Mutating a nanobody against a DUF4649 protein

The starting design is a 121-residue nanobody modelled against a DUF4649 domain-containing protein from Lactobacillales, whose sequence here may be a single domain. Its CDR3 loop pairs with a target strand, while CDR1, CDR2 and the framework meet a helix and nearby loops.

Target sequence: MLKITYIGGGIEKGVRKVAEYDNSAQFVANQQLEVPDFEDYLKIVEVTDDGKKIDLSESTMHGLYNYLINK

Starting design: QVQLVESGGGVVQPGRSLRLSCAASGFTFSVYYMGWYRQAPGKQRELVARILIVTGITNYADSVKGRFTISRDNSKNTMYLQMNSLKPEDTAVYYCAANIETSSDIRKTHWGQGTQVTVSS

Folding the sequences together gives this model.
Amino acid sequence: MLKITYIGGGIEKGVRKVAEYDNSAQFVANQQLEVPDFEDYLKIVEVTDDGKKIDLSESTMHGLYNYLINK
Amino acid sequence: QVQLVESGGGVVQPGRSLRLSCAASGFTFSVYYMGWYRQAPGKQRELVARILIVTGITNYADSVKGRFTISRDNSKNTMYLQMNSLKPEDTAVYYCAANIETSSDIRKTHWGQGTQVTVSS
Repeated sequence: MLKITYIGGGIEKGVRKVAEYDNSAQFVANQQLEVPDFEDYLKIVEVTDDGKKIDLSESTMHGLYNYLINK
Repeated sequence: QVQLVESGGGVVQPGRSLRLSCAASGFTFSVYYMGWYRQAPGKQRELVARILIVTGITNYADSVKGRFTISRDNSKNTMYLQMNSLKPEDTAVYYCAANIETSSDIRKTHWGQGTQVTVSS
């Protein structure tokens, strides 16, 4: 399970939010869609993959995407 | 509690059509999209079609474009997948899905139980 704690955008600007995916591949696939689940610039507070904390070099949805496609 | 119940699956010959239905209930305040996924034996679950609730924008897998159509009936809280020109490679369990933020501010996908579609001669 991929669990992402992030800061919302738009009307939810500044709001701490959580998203869950069954696995990281599901997140990657959805971010590749013409309209992705999340905008690239959204800030990530914390992300775990199967309970393991991921240390991102860029703490954004873009940074998470790049981490997952290159691991 | 969000509940999604699929129906309309079956065994059909290649070239035939099926229409899948998803009855949805227990929706929370923030539904981002609904859609259909499928999983063939030994493969990962893959997106077939989805519709963004606010905008109505649809996405389709390349393998089904021009053959499958997603639609909703808001009055019945029901989503459909019209599947035309079915091929053996469309054989899979088809899942209704809804991407929802619950009252605990957790956004995740909720899944139905699945309905089997088998395309074979």

Binder Asp105 and Arg107 make the strand pairing, and binder Tyr33 and Arg50 converge on target Asp37. Numbering is sequential along each chain and follows no antibody scheme. Residues belong to the binder unless marked as the target's.

Every structure is predicted and every binding outcome inferred from it, with nothing measured. Each candidate is made from, and compared with, the incumbent, the best design so far.

1. Problem: Suppose someone swaps in p.Arg50Lys and p.Thr109Asn. Arg50 in CDR2 touches target Leu33, hydrogen-bonds to the target's Val35 backbone and salt-bridges its Asp37; Thr109 in CDR3 has no steady partner. Is that an upgrade? Solution: No, a predicted downgrade, and the incumbent stays. No reliable binding pose emerges. Lysine may fail to reproduce arginine's branched hydrogen bonding, but either mutation could be responsible.

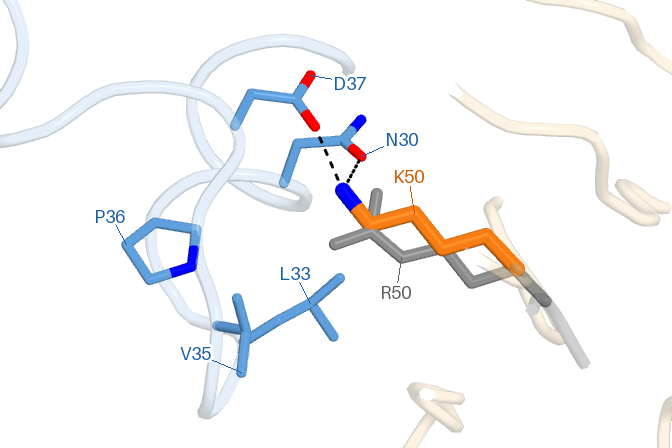
The p.Arg50Lys site with target Leu33, Val35 and Asp37, showing the old side chain in gray, the new in orange and target residues in blue. Only one of the repeated predictions is pictured each time, with dashes for its possible hydrogen bonds; the text goes by what most predictions agree on, which may be fewer bonds.

2. Problem: Ile106 in CDR3 rests against target Val18 and Glu20. If we introduce p.Ile106Thr, should the binder improve? Solution: No, expect no meaningful change, and the mutation is not kept. Threonine, also beta-branched, retains both contacts, suggesting that a smaller, more polar residue suffices. Elsewhere, Tyr33 loses contact with target Asp37.

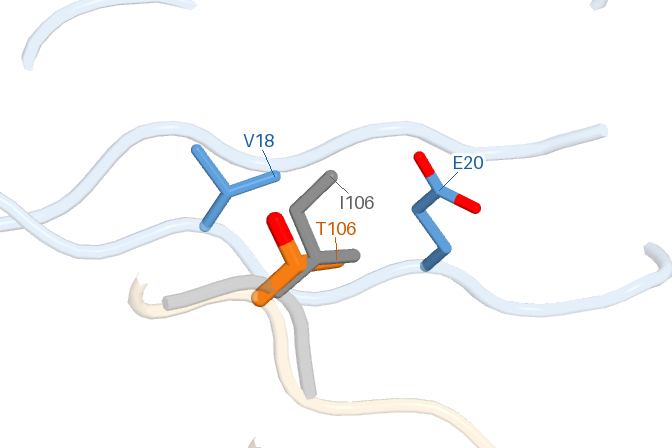
The p.Ile106Thr site with target Val18 and Glu20.

3. Problem: Arg107 in CDR3 pairs backbone to backbone with target Val18 and Glu20 and lies against target Ala19 and Phe38. Pick the word for p.Arg107His binding: stronger or weaker? Solution: Far weaker, by prediction, with no dependable pose. Histidine can make the same backbone bonds, so arginine's reach or charge probably matters.

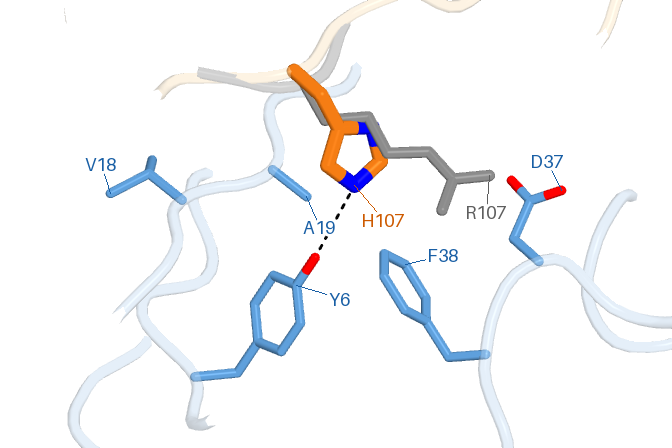
The p.Arg107His site with target Val18, Ala19 and Phe38.

4. Problem: Tyr33 in CDR1 hydrogen-bonds to target Asn30 and Asp37 and leans on the latter. Suppose someone swaps in p.Tyr33Thr. Is that an upgrade? Solution: No, a large predicted downgrade, leaving the binder's placement uncertain. Threonine keeps a hydroxyl but is probably too short to deliver it to those partners, and it lacks the ring's packing surface.

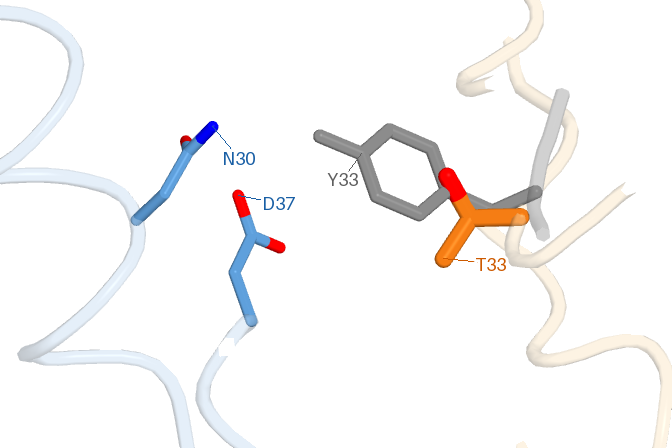
The p.Tyr33Thr site with target Asn30 and Asp37.

5. Problem: Tyr32 in CDR1 grazes target Glu12 and Lys17, while Arg107 pairs with the target strand. If we introduce p.Tyr32Phe and p.Arg107Pro, should the binder improve? Solution: No, expect a steep decline. The complex cannot be modelled with confidence. Proline lacks the backbone NH used in strand pairing, a plausible cause, although losing the Tyr32 hydroxyl may contribute.

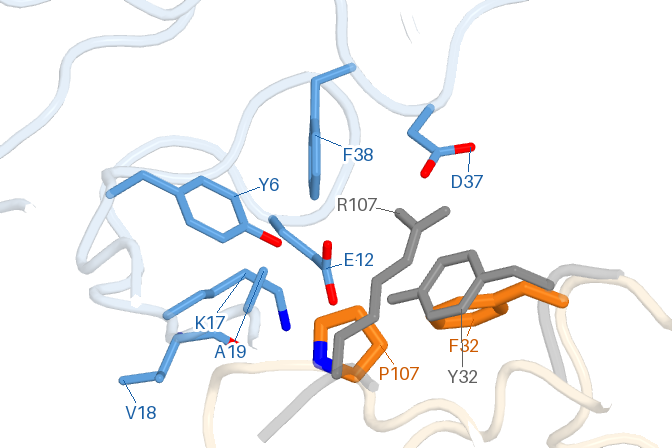
The p.Tyr32Phe and p.Arg107Pro variant laid onto the earlier design's pose, with target Glu12, Lys17, Val18 and Phe38.

6. Problem: Neither Ser30 in CDR1 nor Thr109 in CDR3 consistently touches the target. With p.Ser30Arg and p.Thr109Ile, is binding stronger or weaker? Solution: Stronger, by prediction, and this candidate becomes the incumbent. Ile109 settles against target Tyr21 and Gln26, and Arg30 brushes target Ile11 and Glu12. New hydrogen bonds join framework Tyr37 to target Asn30 and Arg107 to the target's Asp37 backbone, while Asp105 loses its strand bond. Added nonpolar packing and a positive charge near glutamate may both help; their effects are not separated.

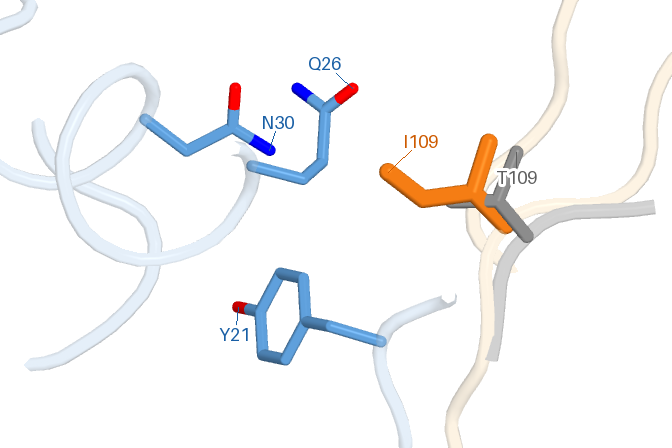
The p.Thr109Ile site with target Tyr21, Gln26 and Asn30.

7. Problem: Suppose someone swaps p.Ile106Thr into this incumbent, where Ile106 still meets target Val18 and Glu20. Is that an upgrade? Solution: No, the prediction is more of a wash, so isoleucine stays. Threonine packs only against target Glu20, suggesting that this position's contact with target Val18 contributes little.

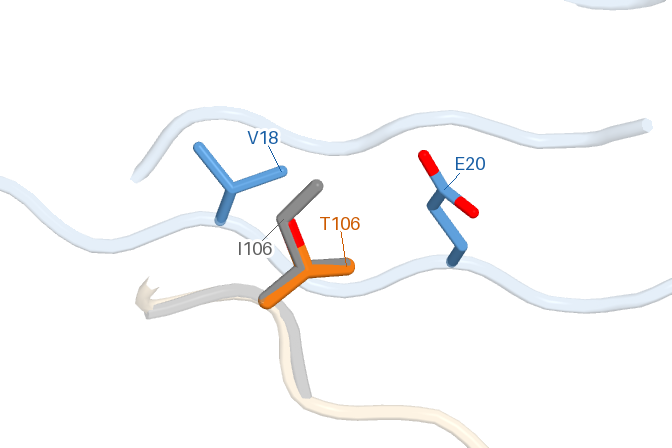
Target Val18 and Glu20 beside p.Ile106Thr.

8. Problem: Asp105 in CDR3 now only skims target Val18. If we introduce p.Asp105Leu, should the binder improve? Solution: Yes, improvement is expected, and the mutation is carried forward. Leu105 lies against target Lys17 and restores the backbone bond to target Val18. Leucine probably suits the hydrocarbon stretch of the lysine side chain. The gain comes despite lost packing between Arg107 and target Ala19, and between Ile109 and target Tyr21.

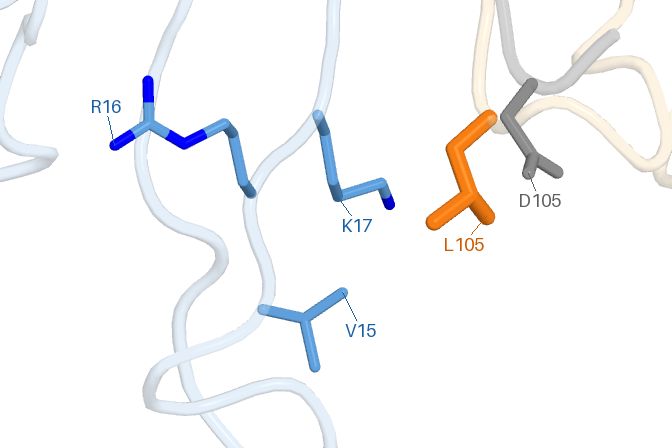
The p.Asp105Leu site with target Val15, Arg16 and Lys17.

9. Problem: Ile57 in CDR2 lightly touches target Val35, and Leu105 engages target Lys17 and Val18. Pick the word for binding with p.Ile57Trp and p.Leu105Val: stronger or weaker? Solution: Weaker, as modelled. Trp57 makes only the same glancing contact, while Val105 keeps the backbone bond but loses the packing against target Lys17. Valine may be too short, though a cost from tryptophan cannot be excluded.

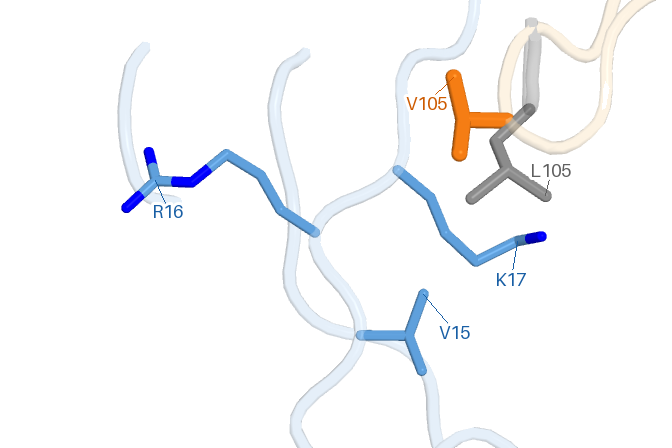
The p.Leu105Val site with target Val15, Arg16 and Lys17.

10. Problem: Tyr32 now hydrogen-bonds to target Lys17. Suppose someone swaps in p.Tyr32His. Is that an upgrade? Solution: No, a predicted wash, and tyrosine stays. Histidine finds no lasting contact, which suggests that this hydrogen bond is dispensable.

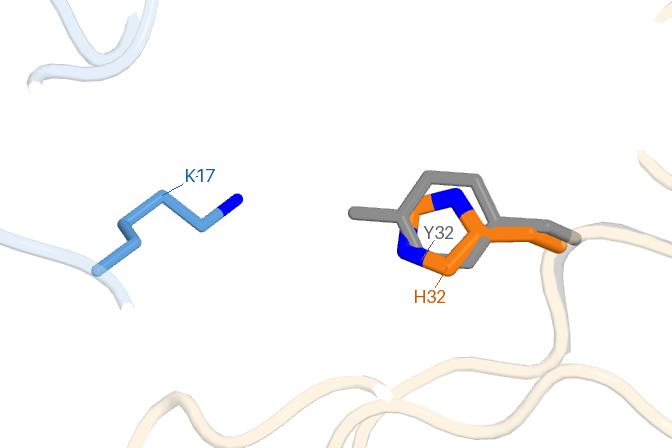
The p.Tyr32His site with target Lys17.

11. Problem: Asn59 in CDR2 grazes target Glu34. Arg107, besides pairing with the strand, touches target Phe38 and holds target Asp37 through a salt bridge and a bond to its backbone. If we introduce p.Asn59Ser and p.Arg107Asn, should the binder improve? Solution: No, expect a sharp decline, with no trustworthy pose. Short, neutral asparagine probably cannot span arginine's partners, although the serine's effect is unknown.

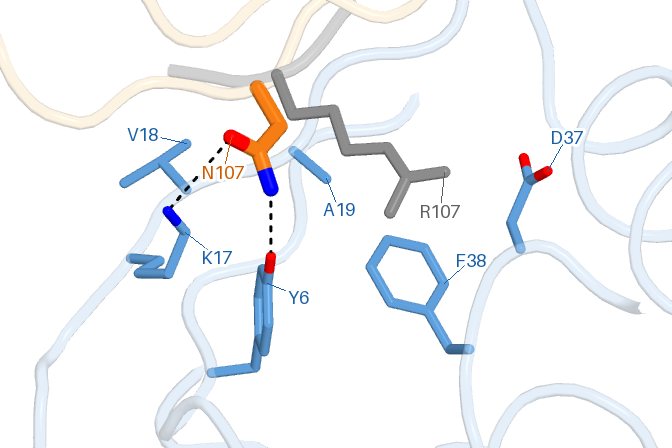
The p.Arg107Asn site with target Val18, Asp37 and Phe38.

12. Problem: Ile106 sits on target Val18 and Glu20, and Arg107 links that strand to target Asp37 and Phe38. With p.Ile106Tyr and p.Arg107Met, is binding stronger or weaker? Solution: Much weaker, by prediction, and the new contacts are too uncertain to read. Methionine is long but has neither arginine's charge nor its side-chain hydrogen-bond donors. That could explain the loss, as could tyrosine's bulk.

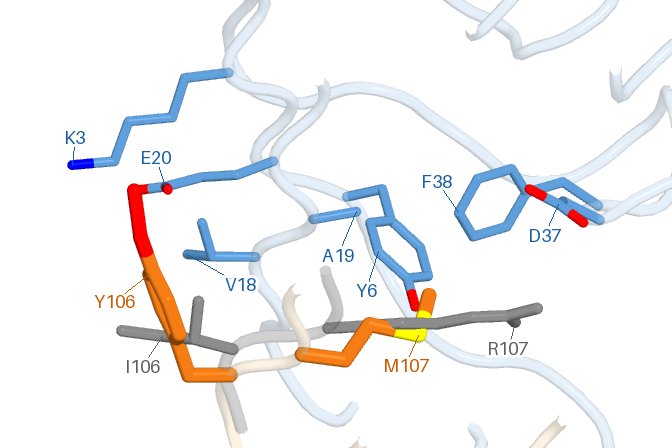
The p.Ile106Tyr and p.Arg107Met sites with target Val18, Glu20, Asp37 and Phe38.

13. Problem: Glu101 in CDR3 salt-bridges target Lys17 while lying near the like-charged target Glu12, and Ile106 rests on the strand. Suppose someone swaps in p.Glu101Gln and p.Ile106Leu. Is that an upgrade? Solution: No, a severe predicted downgrade, without a convincing pose. Neutral glutamine cannot form the salt bridge, which may outweigh any relief from repulsion. Leucine's different branching could also matter.

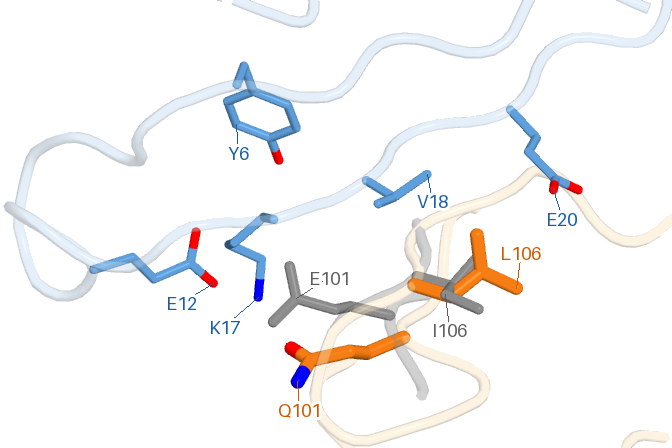
The p.Glu101Gln and p.Ile106Leu sites with target Glu12, Lys17, Val18 and Glu20.

14. Problem: Asn59 scarcely reaches target Glu34, and Ile106 contacts target Val18 and Glu20. If we introduce p.Asn59Tyr and p.Ile106Thr, should the binder improve? Solution: Yes, improvement is expected, and both mutations enter the incumbent. Tyr59 packs against target Leu33, which framework Leu47 also touches, while Thr106 keeps both strand contacts. Threonine alone makes little difference in earlier designs, so fuller cover of the target leucine is a plausible explanation, but the tyrosine is not tested alone.

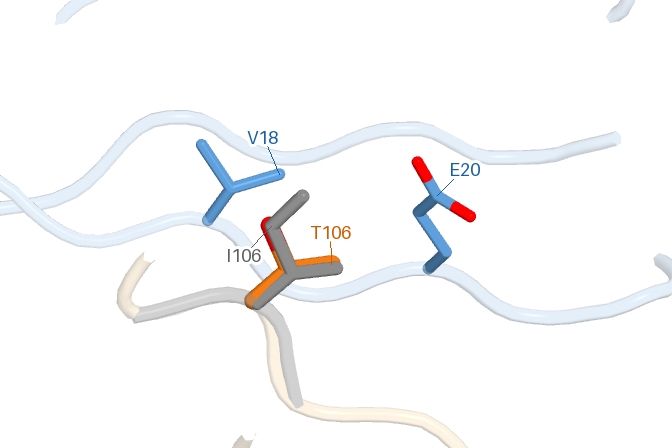
The p.Ile106Thr site beside target Val18 and Glu20.

15. Problem: Glu101 still pairs with target Lys17 near target Glu12. Pick the word for p.Glu101Asn binding: stronger or weaker? Solution: Far weaker, as computed. Asn101 hydrogen-bonds to both residues, Tyr32 gains a bond to target Glu12, and Lys108 salt-bridges target Glu20. Arg30 no longer sits close to the like-charged target Lys17, but Tyr37 loses a bond to target Gln26 and Thr106 its packing against target Val18. The apparent gains seem unable to replace the charge pair at position 101, though the contacts do not fully explain so large a drop.

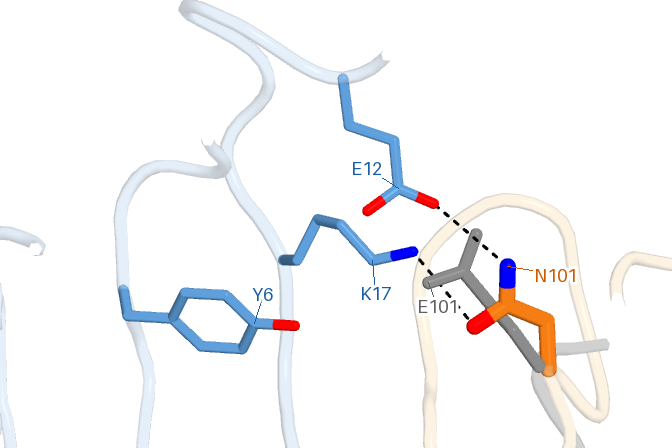
The p.Glu101Asn site with target Tyr6, Glu12 and Lys17.

16. Problem: Leu52 in CDR2 rests on target Val35, while Arg107 engages the target's strand, Asp37 backbone and Phe38. Suppose someone swaps in p.Leu52Val and p.Arg107Ser. Is that an upgrade? Solution: No, a major predicted downgrade, and the binder cannot be placed reliably. Both side chains shrink and may fall short of their partners. The result matches the other Arg107 replacements, without clearing valine.

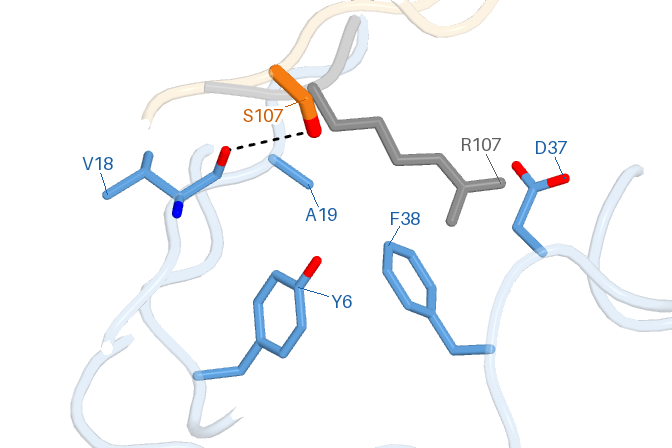
The p.Arg107Ser site with target Val18, Asp37 and Phe38.

17. Problem: Tyr32 hydrogen-bonds to target Lys17, and Glu101 salt-bridges it. If we introduce p.Tyr32Glu and p.Glu101Tyr, should the binder improve? Solution: No, expect a large decline, with no well-defined complex. The acid and the ring trade places, so the negative charge may need to sit specifically at position 101. Glu32 might also repel target Glu12.

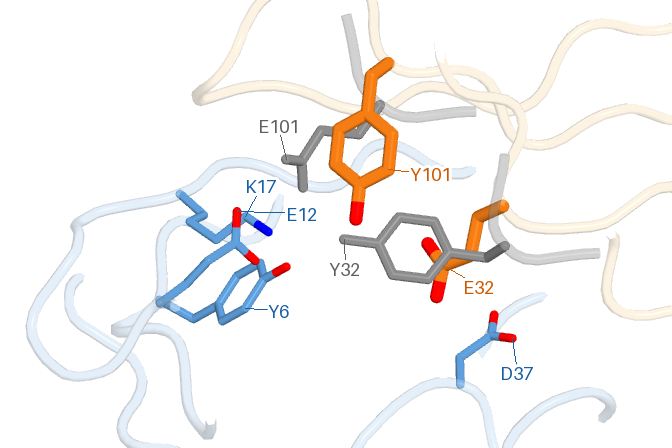
The p.Tyr32Glu and p.Glu101Tyr sites with target Tyr6, Glu12, Lys17 and Asp37.

The best design overall is candidate 14, carrying p.Ser30Arg, p.Asn59Tyr, p.Asp105Leu, p.Ile106Thr and p.Thr109Ile. It is predicted to bind far better than the start, through a confidently modelled interface in which Arg30 salt-bridges target Glu12.

Final design: QVQLVESGGGVVQPGRSLRLSCAASGFTFRVYYMGWYRQAPGKQRELVARILIVTGITYYADSVKGRFTISRDNSKNTMYLQMNSLKPEDTAVYYCAANIETSSLTRKIHWGQGTQVTVSS

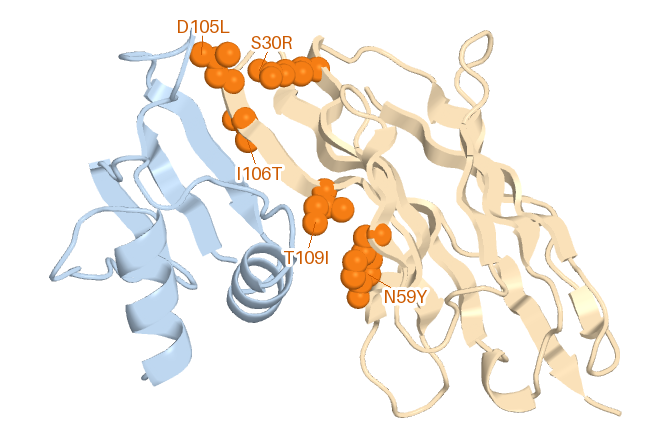
The whole final complex, with the target in pale blue, the binder in pale orange and side chains that differ from the start as orange spheres.

What does this target want from a binder? The predictions favor a CDR3 backbone paired with target Val18 and Glu20, supported by three side chains. Arginine at 107 reaches target Asp37 and Phe38, glutamate at 101 pairs with target Lys17, and tyrosine at 33 bonds to target Asn30 and Asp37. At each position, a single mutation is enough to cause a large predicted loss. Arginine at 50 also looks worth keeping, on less direct evidence.

Around this core, the predictions favor added packing, most clearly from leucine at 105 against target Lys17. Isoleucine at 109 against target Gln26, tyrosine at 59 against target Leu33 and the charge of arginine at 30 each come as part of a favorable pair. Position 106 accepts isoleucine or threonine, and position 32 tyrosine or histidine. The changes the predictions argue against most are replacing Arg107, removing the charge of Glu101 and shortening Tyr33.